Student: Which surface of the target does the binder cover? The target is a DUF2922 domain-containing protein from Syntrophomonadaceae: MAIERTIEMGFNTSLNKNHTIRIAGAKAAATAQEISAVMDTLVTKDVFVGNNGTLNSKKSARLVTRQTDDFDIA

The binder is a nanobody, numbered sequentially rather than by an antibody scheme: QVQLQESGGGLVQAGGSLRLSCAASGRTVSSYALGWFRQAPGKEREFVAAINWGGTILYDADSVKGRFAISRDNAKNTVYLQMNSLKPEDTAVYYCAAFPTLAGYVLEGINDYWGQGTQVTVSS

Modelled complex:
């Protein structure tokens, strides 16, 4: 059994595209306030994300938890 | 830009130890966290460990906790992964990667840099 947690932060970009930045290895219980503040900082810094342009505004954030239980088919 | 070169992989018996090295070069290396990922055949890539320039461990996977230790030599711009008590389940290609950080979080999807990988094989 494997459990992986990632926080996905979605943004609207300067080129009217969507771009996702992920927090890898999200073990601690992050609060909505903490994540929103991280996203605000990335928008305020006008972070460049390549072909998608720069981060323009916050769109969404979610915690993605993936649990993998392998069947033994050998 | 950041360039990463892994070394130290190989074949080792279960219960043994191995130390991986990741030499980083390029401009502004000190502003990145360096970390290790691994991918076994037929499995998805797993985040193993990461450390910032100041030596703070930012991530340490439960699957290897107590057995693997990440460390950093800033004079050599090198990150090490000491792997002890190795199990066959640790067999994988190990990749070094560099990520920006913010508020102690490792951020994927901005300017991510990856090494080419080094094979670790643990025999039973």
């Amino acid at each position: 059994m494997a459990i992986e947690r990632t926080i996905e932060m979605g943004f609207n970009t300067s080129l009217n595209k969507n771009h996702t930045i992920r927090i890898a290895g999200a073990k601690a219980a992050a609060t909505a306030q903490e994540i929103s503040a991280v996203m605000d900082t990335l928008v305020t810094k006008d972070v460049f994300v390549g072909n998608n342009g720069t981060l323009n505004s916050k769109k969404s954030a979610r915690l993605v938890t993936r649990q993998t239980d392998d069947f033994d088919i050998a | 830009q950041v360039q990463l070169q892994e070394s130290g992989g190989g074949l080792v018996q279960a219960g043994g130890s191995l130390r991986l090295s990741c030499a980083a070069s390029g401009r502004t290396v000190s502003s990145y966290a360096l970390g290790w990922f691994r991918q076994a055949p037929g499995k998805e890539r797993e985040f193993v460990a990461a450390i910032n320039w100041g030596g703070t461990i930012l991530y340490d996977a439960d699957s290897v906790k107590g057995r693997f230790a990440i460390s950093r030599d800033n004079a050599k711009n090198t990150v090490y992964l000491q792997m002890n008590s190795l199990k066959p389940e640790d067999t994988a290609v190990y990749y070094c990667a560099a990520f920006p950080t913010l508020a102690g979080y490792v951020l994927e999807g901005i300017n991510d840099y990856w090494g080419q990988g080094t094979q670790v094989t643990v025999s039973s």

Tutor: It covers the target's H19–I23 strand, the adjoining A24–G25 loop and the helix face bearing E34, V38, T41 and L42. The binder's CDR3 runs along the strand and reaches the helix, with CDR2 and framework residues alongside. All structures and outcomes here are computed, with a predicted interface score judging each design in place of an experiment.

Student: What do the binder substitutions S31→T, W53→R, P100→Q and E108→L do together?

Tutor: The design comes out ahead in the prediction and becomes the incumbent, the best so far. In CDR3, L108 keeps the glutamate's backbone hydrogen bond to target R22 and its packing against A24. The other positions make no stable contact before or after, so the contacts leave the gain unexplained.

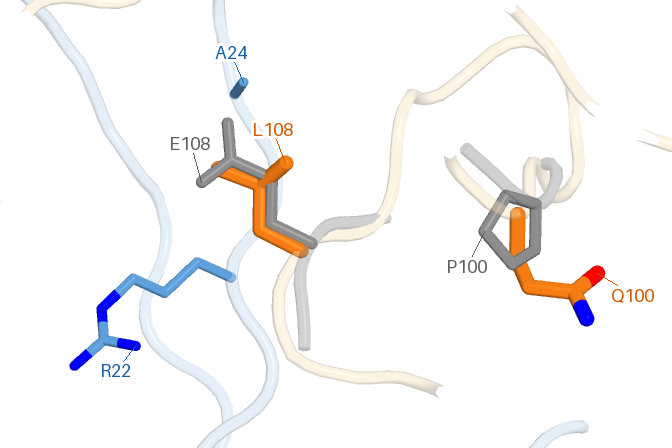
E108→L and P100→Q with target R22 and A24, old side chains in gray, new in orange and target residues in blue. Throughout, dashed lines are the polar contacts of just the one model drawn; some don't hold up in repeat predictions, and the text doesn't count them.

Student: Building on that, Y105→L with L108→I?

Tutor: Far inferior by the score. CDR3's Y105 lies against target I23, E34 and V38 and hydrogen-bonds to E34, whereas leucine only grazes V38. I108 keeps the backbone bond but loses A24. The binder shifts, and its framework E44 loses a salt bridge to target R66.

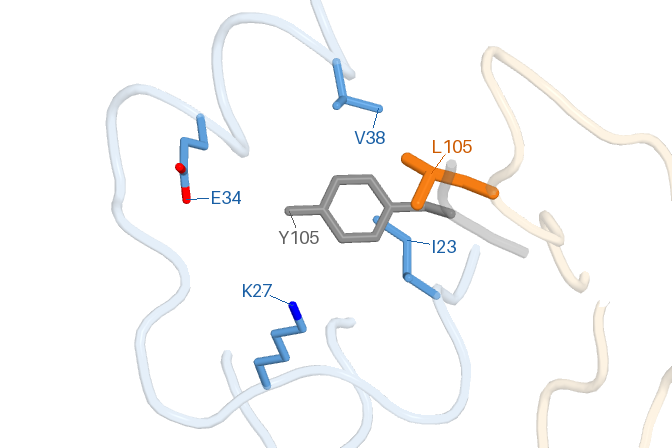
Y105→L with target I23, K27, E34 and V38.

Student: How about Y59→G and L107→K?

Tutor: Much less likely to bind, by the model. CDR2's Y59 rests on target A24 and G25, and CDR3's L107 on L42; the variant cannot be placed reliably. Removing a ring or putting charge against a hydrophobic surface could each be responsible.

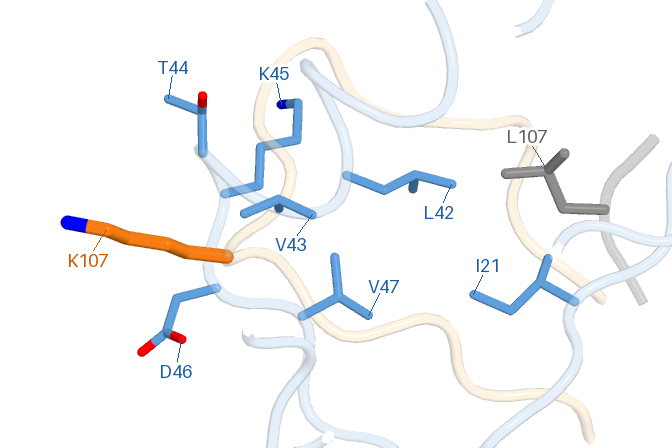
L107→K overlaid on the earlier pose, with target I21 and L42 through V47.

Student: And Y59→F alone?

Tutor: It comes out behind in the prediction. Phenylalanine loses target A24 and just brushes G25. Only the hydroxyl differs, so that group may help seat the ring against the loop.

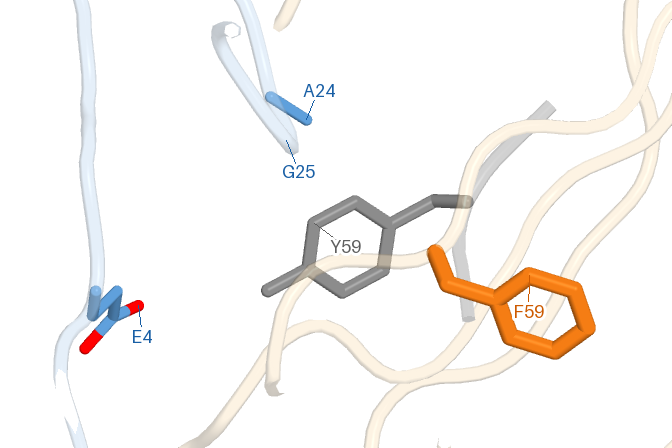
Y59→F with target E4, A24 and G25.

Student: What about Y105→I with V106→A?

Tutor: This design is inferior by the score. Isoleucine still meets target I23 and V38 but cannot hydrogen-bond to E34. Position 106 loses its backbone bond to target A24, and the binder sits differently. Alanine has the same backbone groups, so that loss probably reflects the movement.

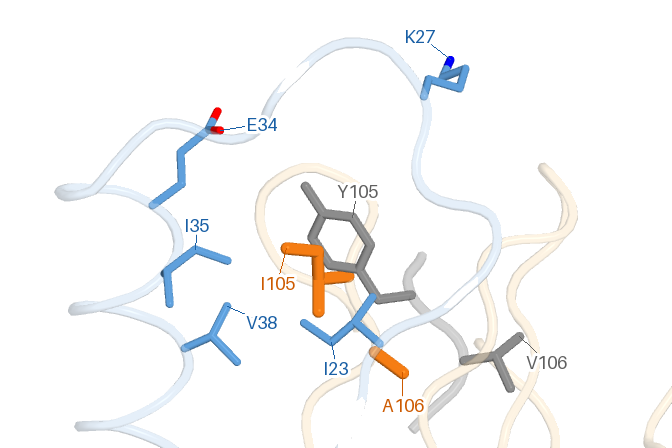
Y105→I and V106→A with target I23, K27, E34, I35 and V38.

Student: Suppose Y105→I comes with G109→S?

Tutor: That falls far behind in the prediction, with no dependable pose. The incumbent's G109 bonds through its backbone to target H19. A side chain may crowd that spot, though the tyrosine is missing too.

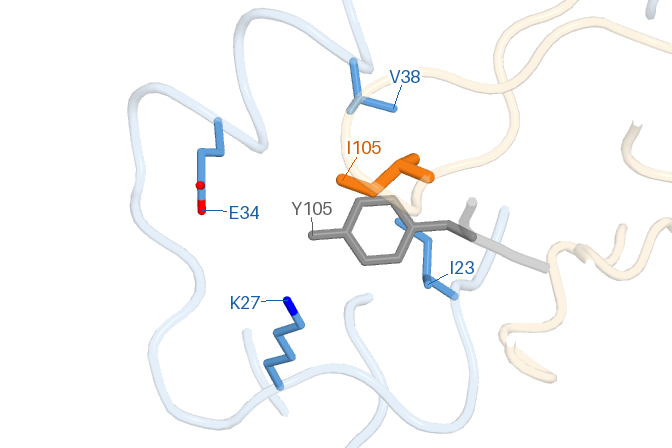
Y105→I with target I23, K27, E34 and V38.

Student: What does L102→T do?

Tutor: The model rates it much less likely to bind. CDR3's L102 nestles against V38, T41 and L42 on the target's helix, and with threonine no convincing complex emerges. A shorter, polar side chain presumably covers that largely hydrophobic patch poorly.

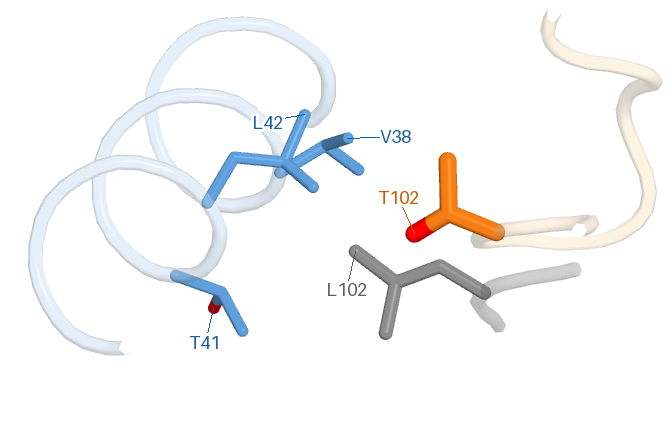
L102→T overlaid on the earlier pose, with target V38, T41 and L42.

Student: And V106→L with G109→A?

Tutor: By the score, it is far inferior. The binder moves, giving up the backbone bonds to target A24 and H19. L106 now meets V38, while A109 skims T41, L42 and K45. Contact with the helix apparently cannot make up for bonding along the strand.

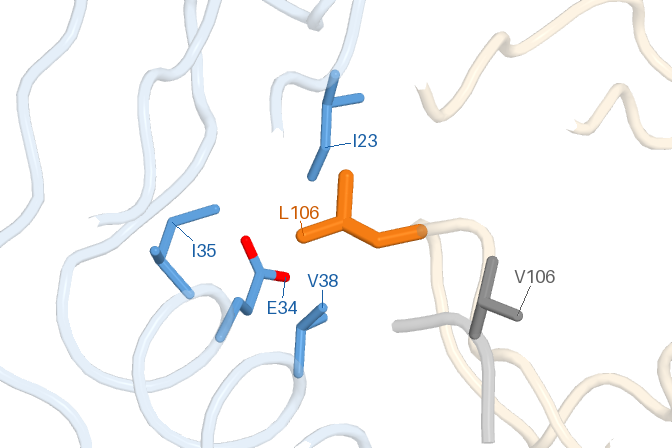
V106→L, with the old binder overlaid on the new pose, beside target I23, E34, I35 and V38.

Student: How do Y59→I, L102→G, L108→F and N111→T fare?

Tutor: They land far behind in the prediction, and the pose is uncertain. Glycine removes the side chain covering the target's helix, a plausible cause. But Y59 and L108, both against target A24, also change, as does N111, which grazes F48.

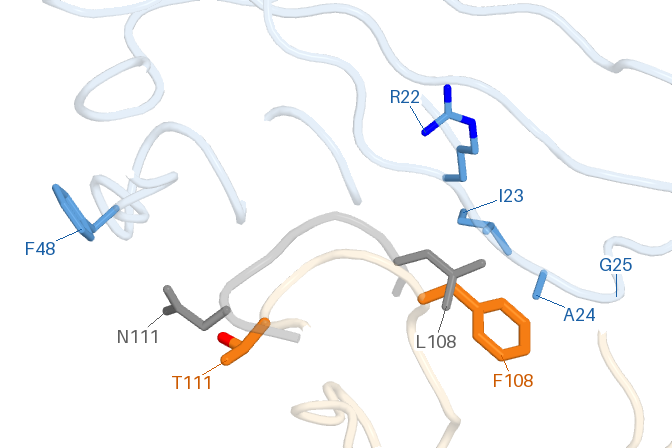
L108→F and N111→T overlaid on the earlier pose, with target R22, I23, A24, G25 and F48.

Student: What about L107→I with N111→T?

Tutor: The pair is much less likely to bind, by the model, which finds no trustworthy placement. Isoleucine is still hydrophobic but branches nearer the backbone, so it may fit poorly where leucine meets target L42. Losing the asparagine beside F48 could matter as well.

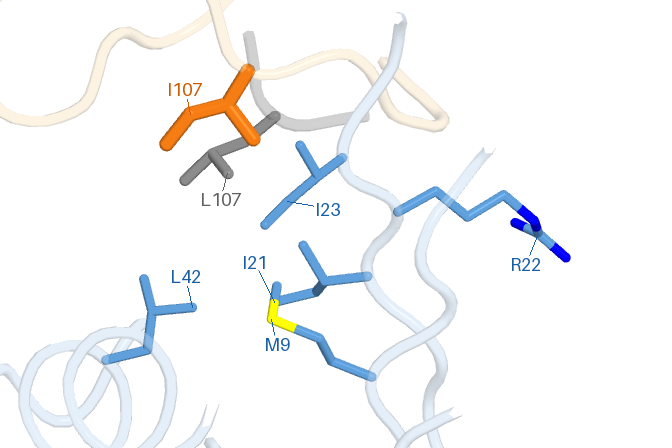
L107→I overlaid on the earlier pose, with target M9, I21, R22, I23 and L42.

Student: And Y59→S, Y105→I, L107→K and L108→I?

Tutor: Far inferior by the score, with no reliable pose. The rings facing the target's loop and helix both go, and a charge replaces the leucine against L42. No single substitution can take the blame.

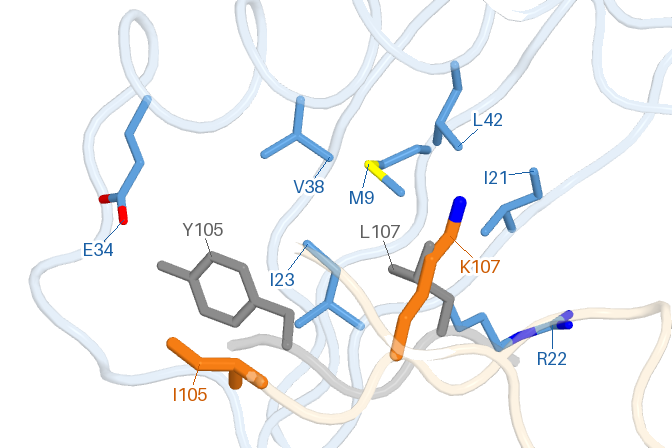
Y105→I and L107→K overlaid on the earlier pose, with target M9, I21, R22, I23, E34, V38 and L42.

Student: What happens with D112→E?

Tutor: It is more likely to bind, by the model, and becomes the incumbent. Neither acid at this CDR3 position holds a contact with the target. Elsewhere, the binder's E44 gains packing against target R66, so the benefit may be indirect.

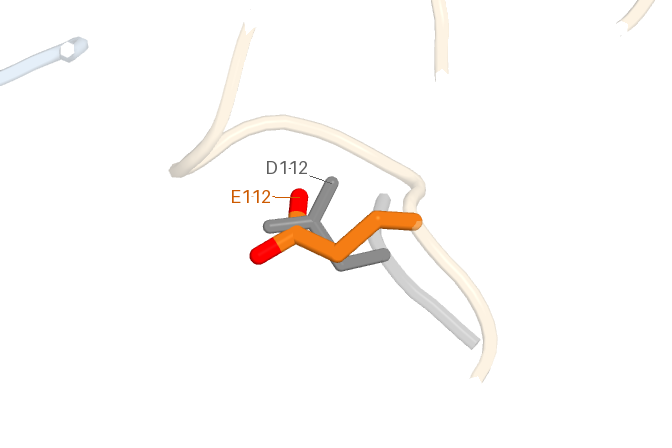
D112→E, with no target residue near enough to draw.

Student: From there, Y105→R, L107→N, L108→R and G109→L?

Tutor: The prediction puts that far behind and cannot settle on a pose. Charged or polar groups replace side chains resting on target I23, V38, I21 and A24, which probably suits those nonpolar residues badly. Leucine also adds bulk beside target H19.

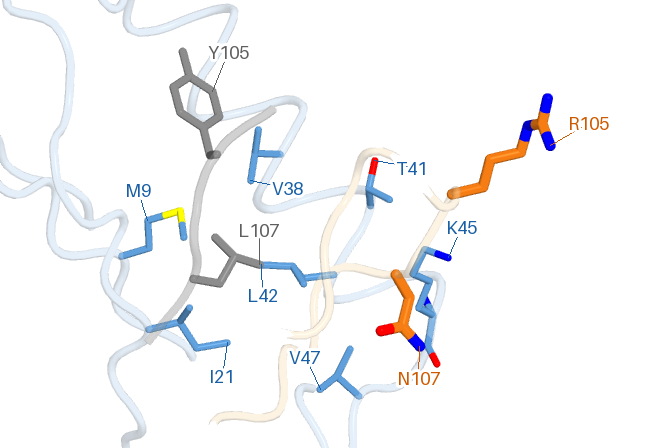
Y105→R and L107→N overlaid on the earlier pose, with target M9, I21, V38, T41, L42, K45 and V47.

Student: And Y105→G by itself?

Tutor: It is far inferior by the score, with no credible placement. Glycine offers neither a ring for target I23 and V38 nor a hydroxyl for E34. As a lone change, it points to the tyrosine as an anchor, though added loop flexibility may contribute.

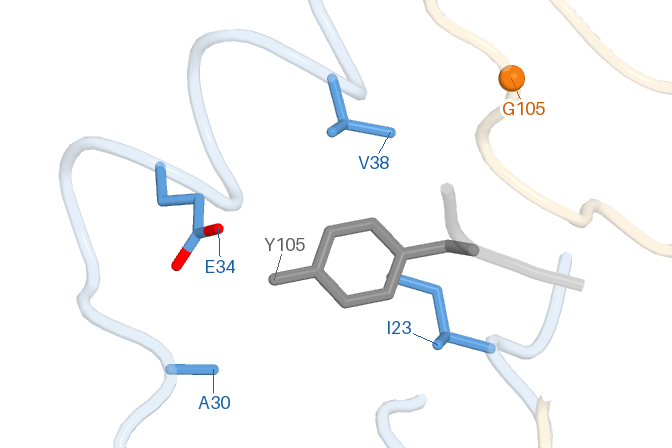
Y105→G overlaid on the earlier pose, with target I23, A30, E34 and V38.

Student: What about Y59→S, L102→A, L107→G and N111→W?

Tutor: By the model, much less likely to bind. The side chains covering target G25, the helix and I21 shrink or vanish, while a bulky ring arrives near F48. The pose becomes uncertain, plausibly from lost packing.

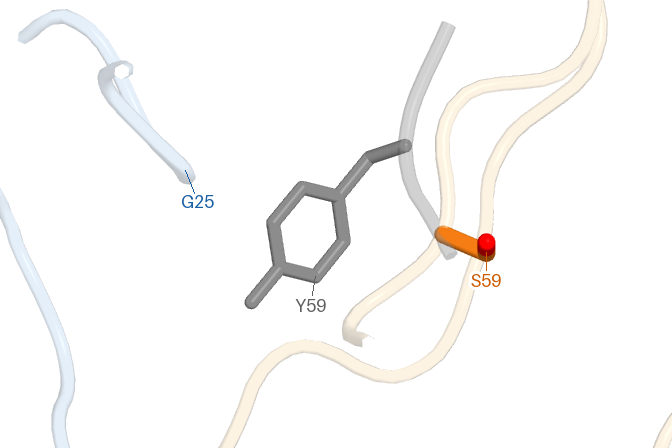
Y59→S overlaid on the earlier pose, with target G25.

Student: How does I110→V compare?

Tutor: It comes out about level in the prediction, so the incumbent keeps I110. Valine, one carbon smaller, holds on to target I21 but loses V47, suggesting that the extra reach in this part of CDR3 matters little.

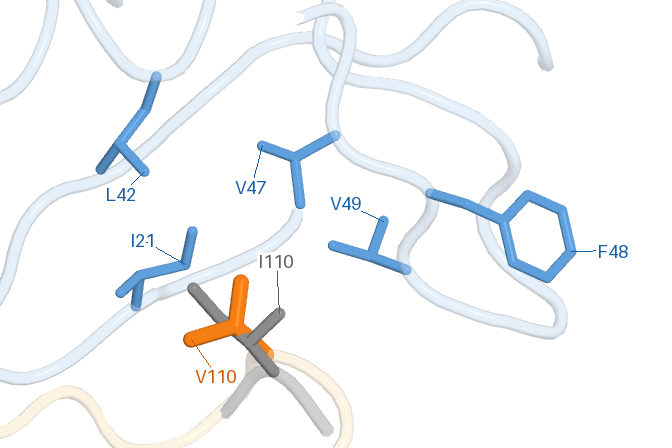
I110→V with target I21, L42, V47, F48 and V49.

Student: And Y105→K?

Tutor: The score ranks it far inferior, and no dependable pose remains. Lysine could in principle pair with target E34, but its flexible, charged chain seems a poor replacement for a ring against I23 and V38.

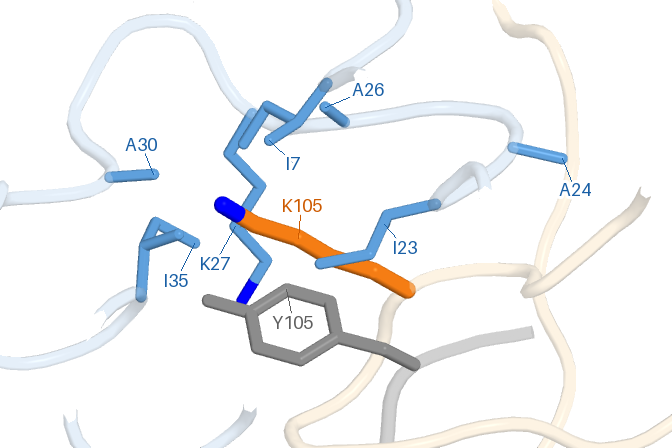
Y105→K overlaid on the earlier pose, with target I7, I23, A24, A26, K27, A30 and I35.

Student: What do F99→L and L108→V do?

Tutor: This design is superior by the score and becomes the incumbent. Position 99 in CDR3 has no stable contact either way. V108 loses target A24 but keeps the backbone bond to R22, and the binder's N111 gains a hydrogen bond to target F48's backbone. That bond may help, though neither substitution can be credited alone.

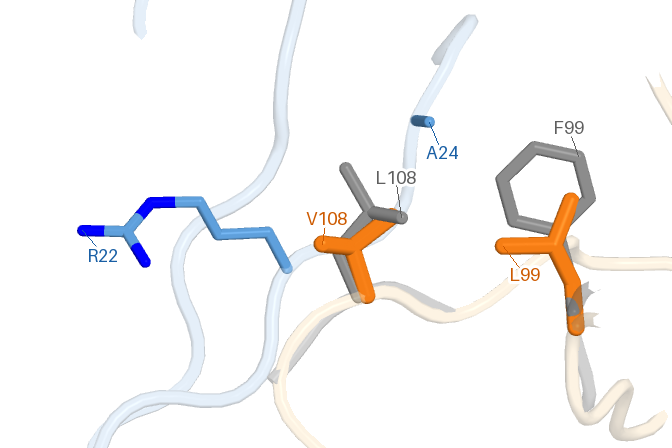
L108→V and F99→L with target R22 and A24.

Student: Which design is best overall?

Tutor: That last one, far ahead of the start in the prediction and with a confidently modelled interface. It carries S31→T, W53→R, F99→L, P100→Q, E108→V and D112→E: QVQLQESGGGLVQAGGSLRLSCAASGRTVSTYALGWFRQAPGKEREFVAAINRGGTILYDADSVKGRFAISRDNAKNTVYLQMNSLKPEDTAVYYCAALQTLAGYVLVGINEYWGQGTQVTVSS

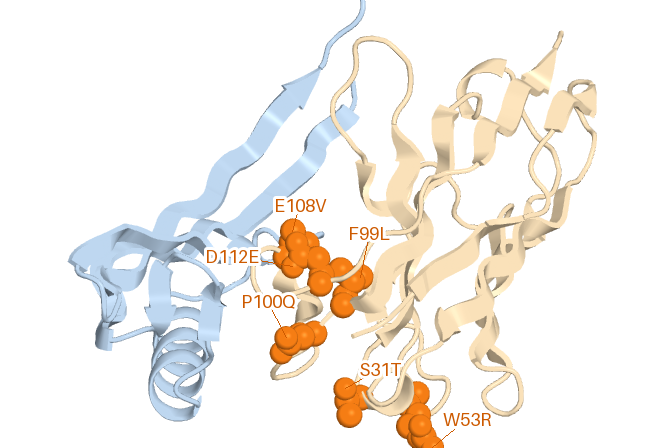
The final complex, target pale blue and binder pale orange, with side chains that differ from the start as orange spheres.

Student: So what does this target want from a binder?

Tutor: The predictions favor a CDR3 whose backbone bonds to target A24, R22 and H19 through binder positions 106, 108 and 109. Position 108 accepts different side chains, with valine in the best design.

Around that, they favor hydrophobic cover: leucine at 102 for the target's helix, tyrosine at 105 for I23 and V38, and isoleucine or valine at 110 for I21. Y105's bond to E34 is absent from the final model, so its packing may matter more. Tyrosine also beats phenylalanine at 59, beside target G25. Framework E44 pairs with target R66 and F47 rests on A24 and G25, though neither is varied.

V106, L107, G109 and N111 look worth keeping, but they change only in combinations, so that case is weaker. The predictions chiefly argue against shrinking the side chains at 102 and 105, or placing charge where the binder covers the target's hydrophobic surface.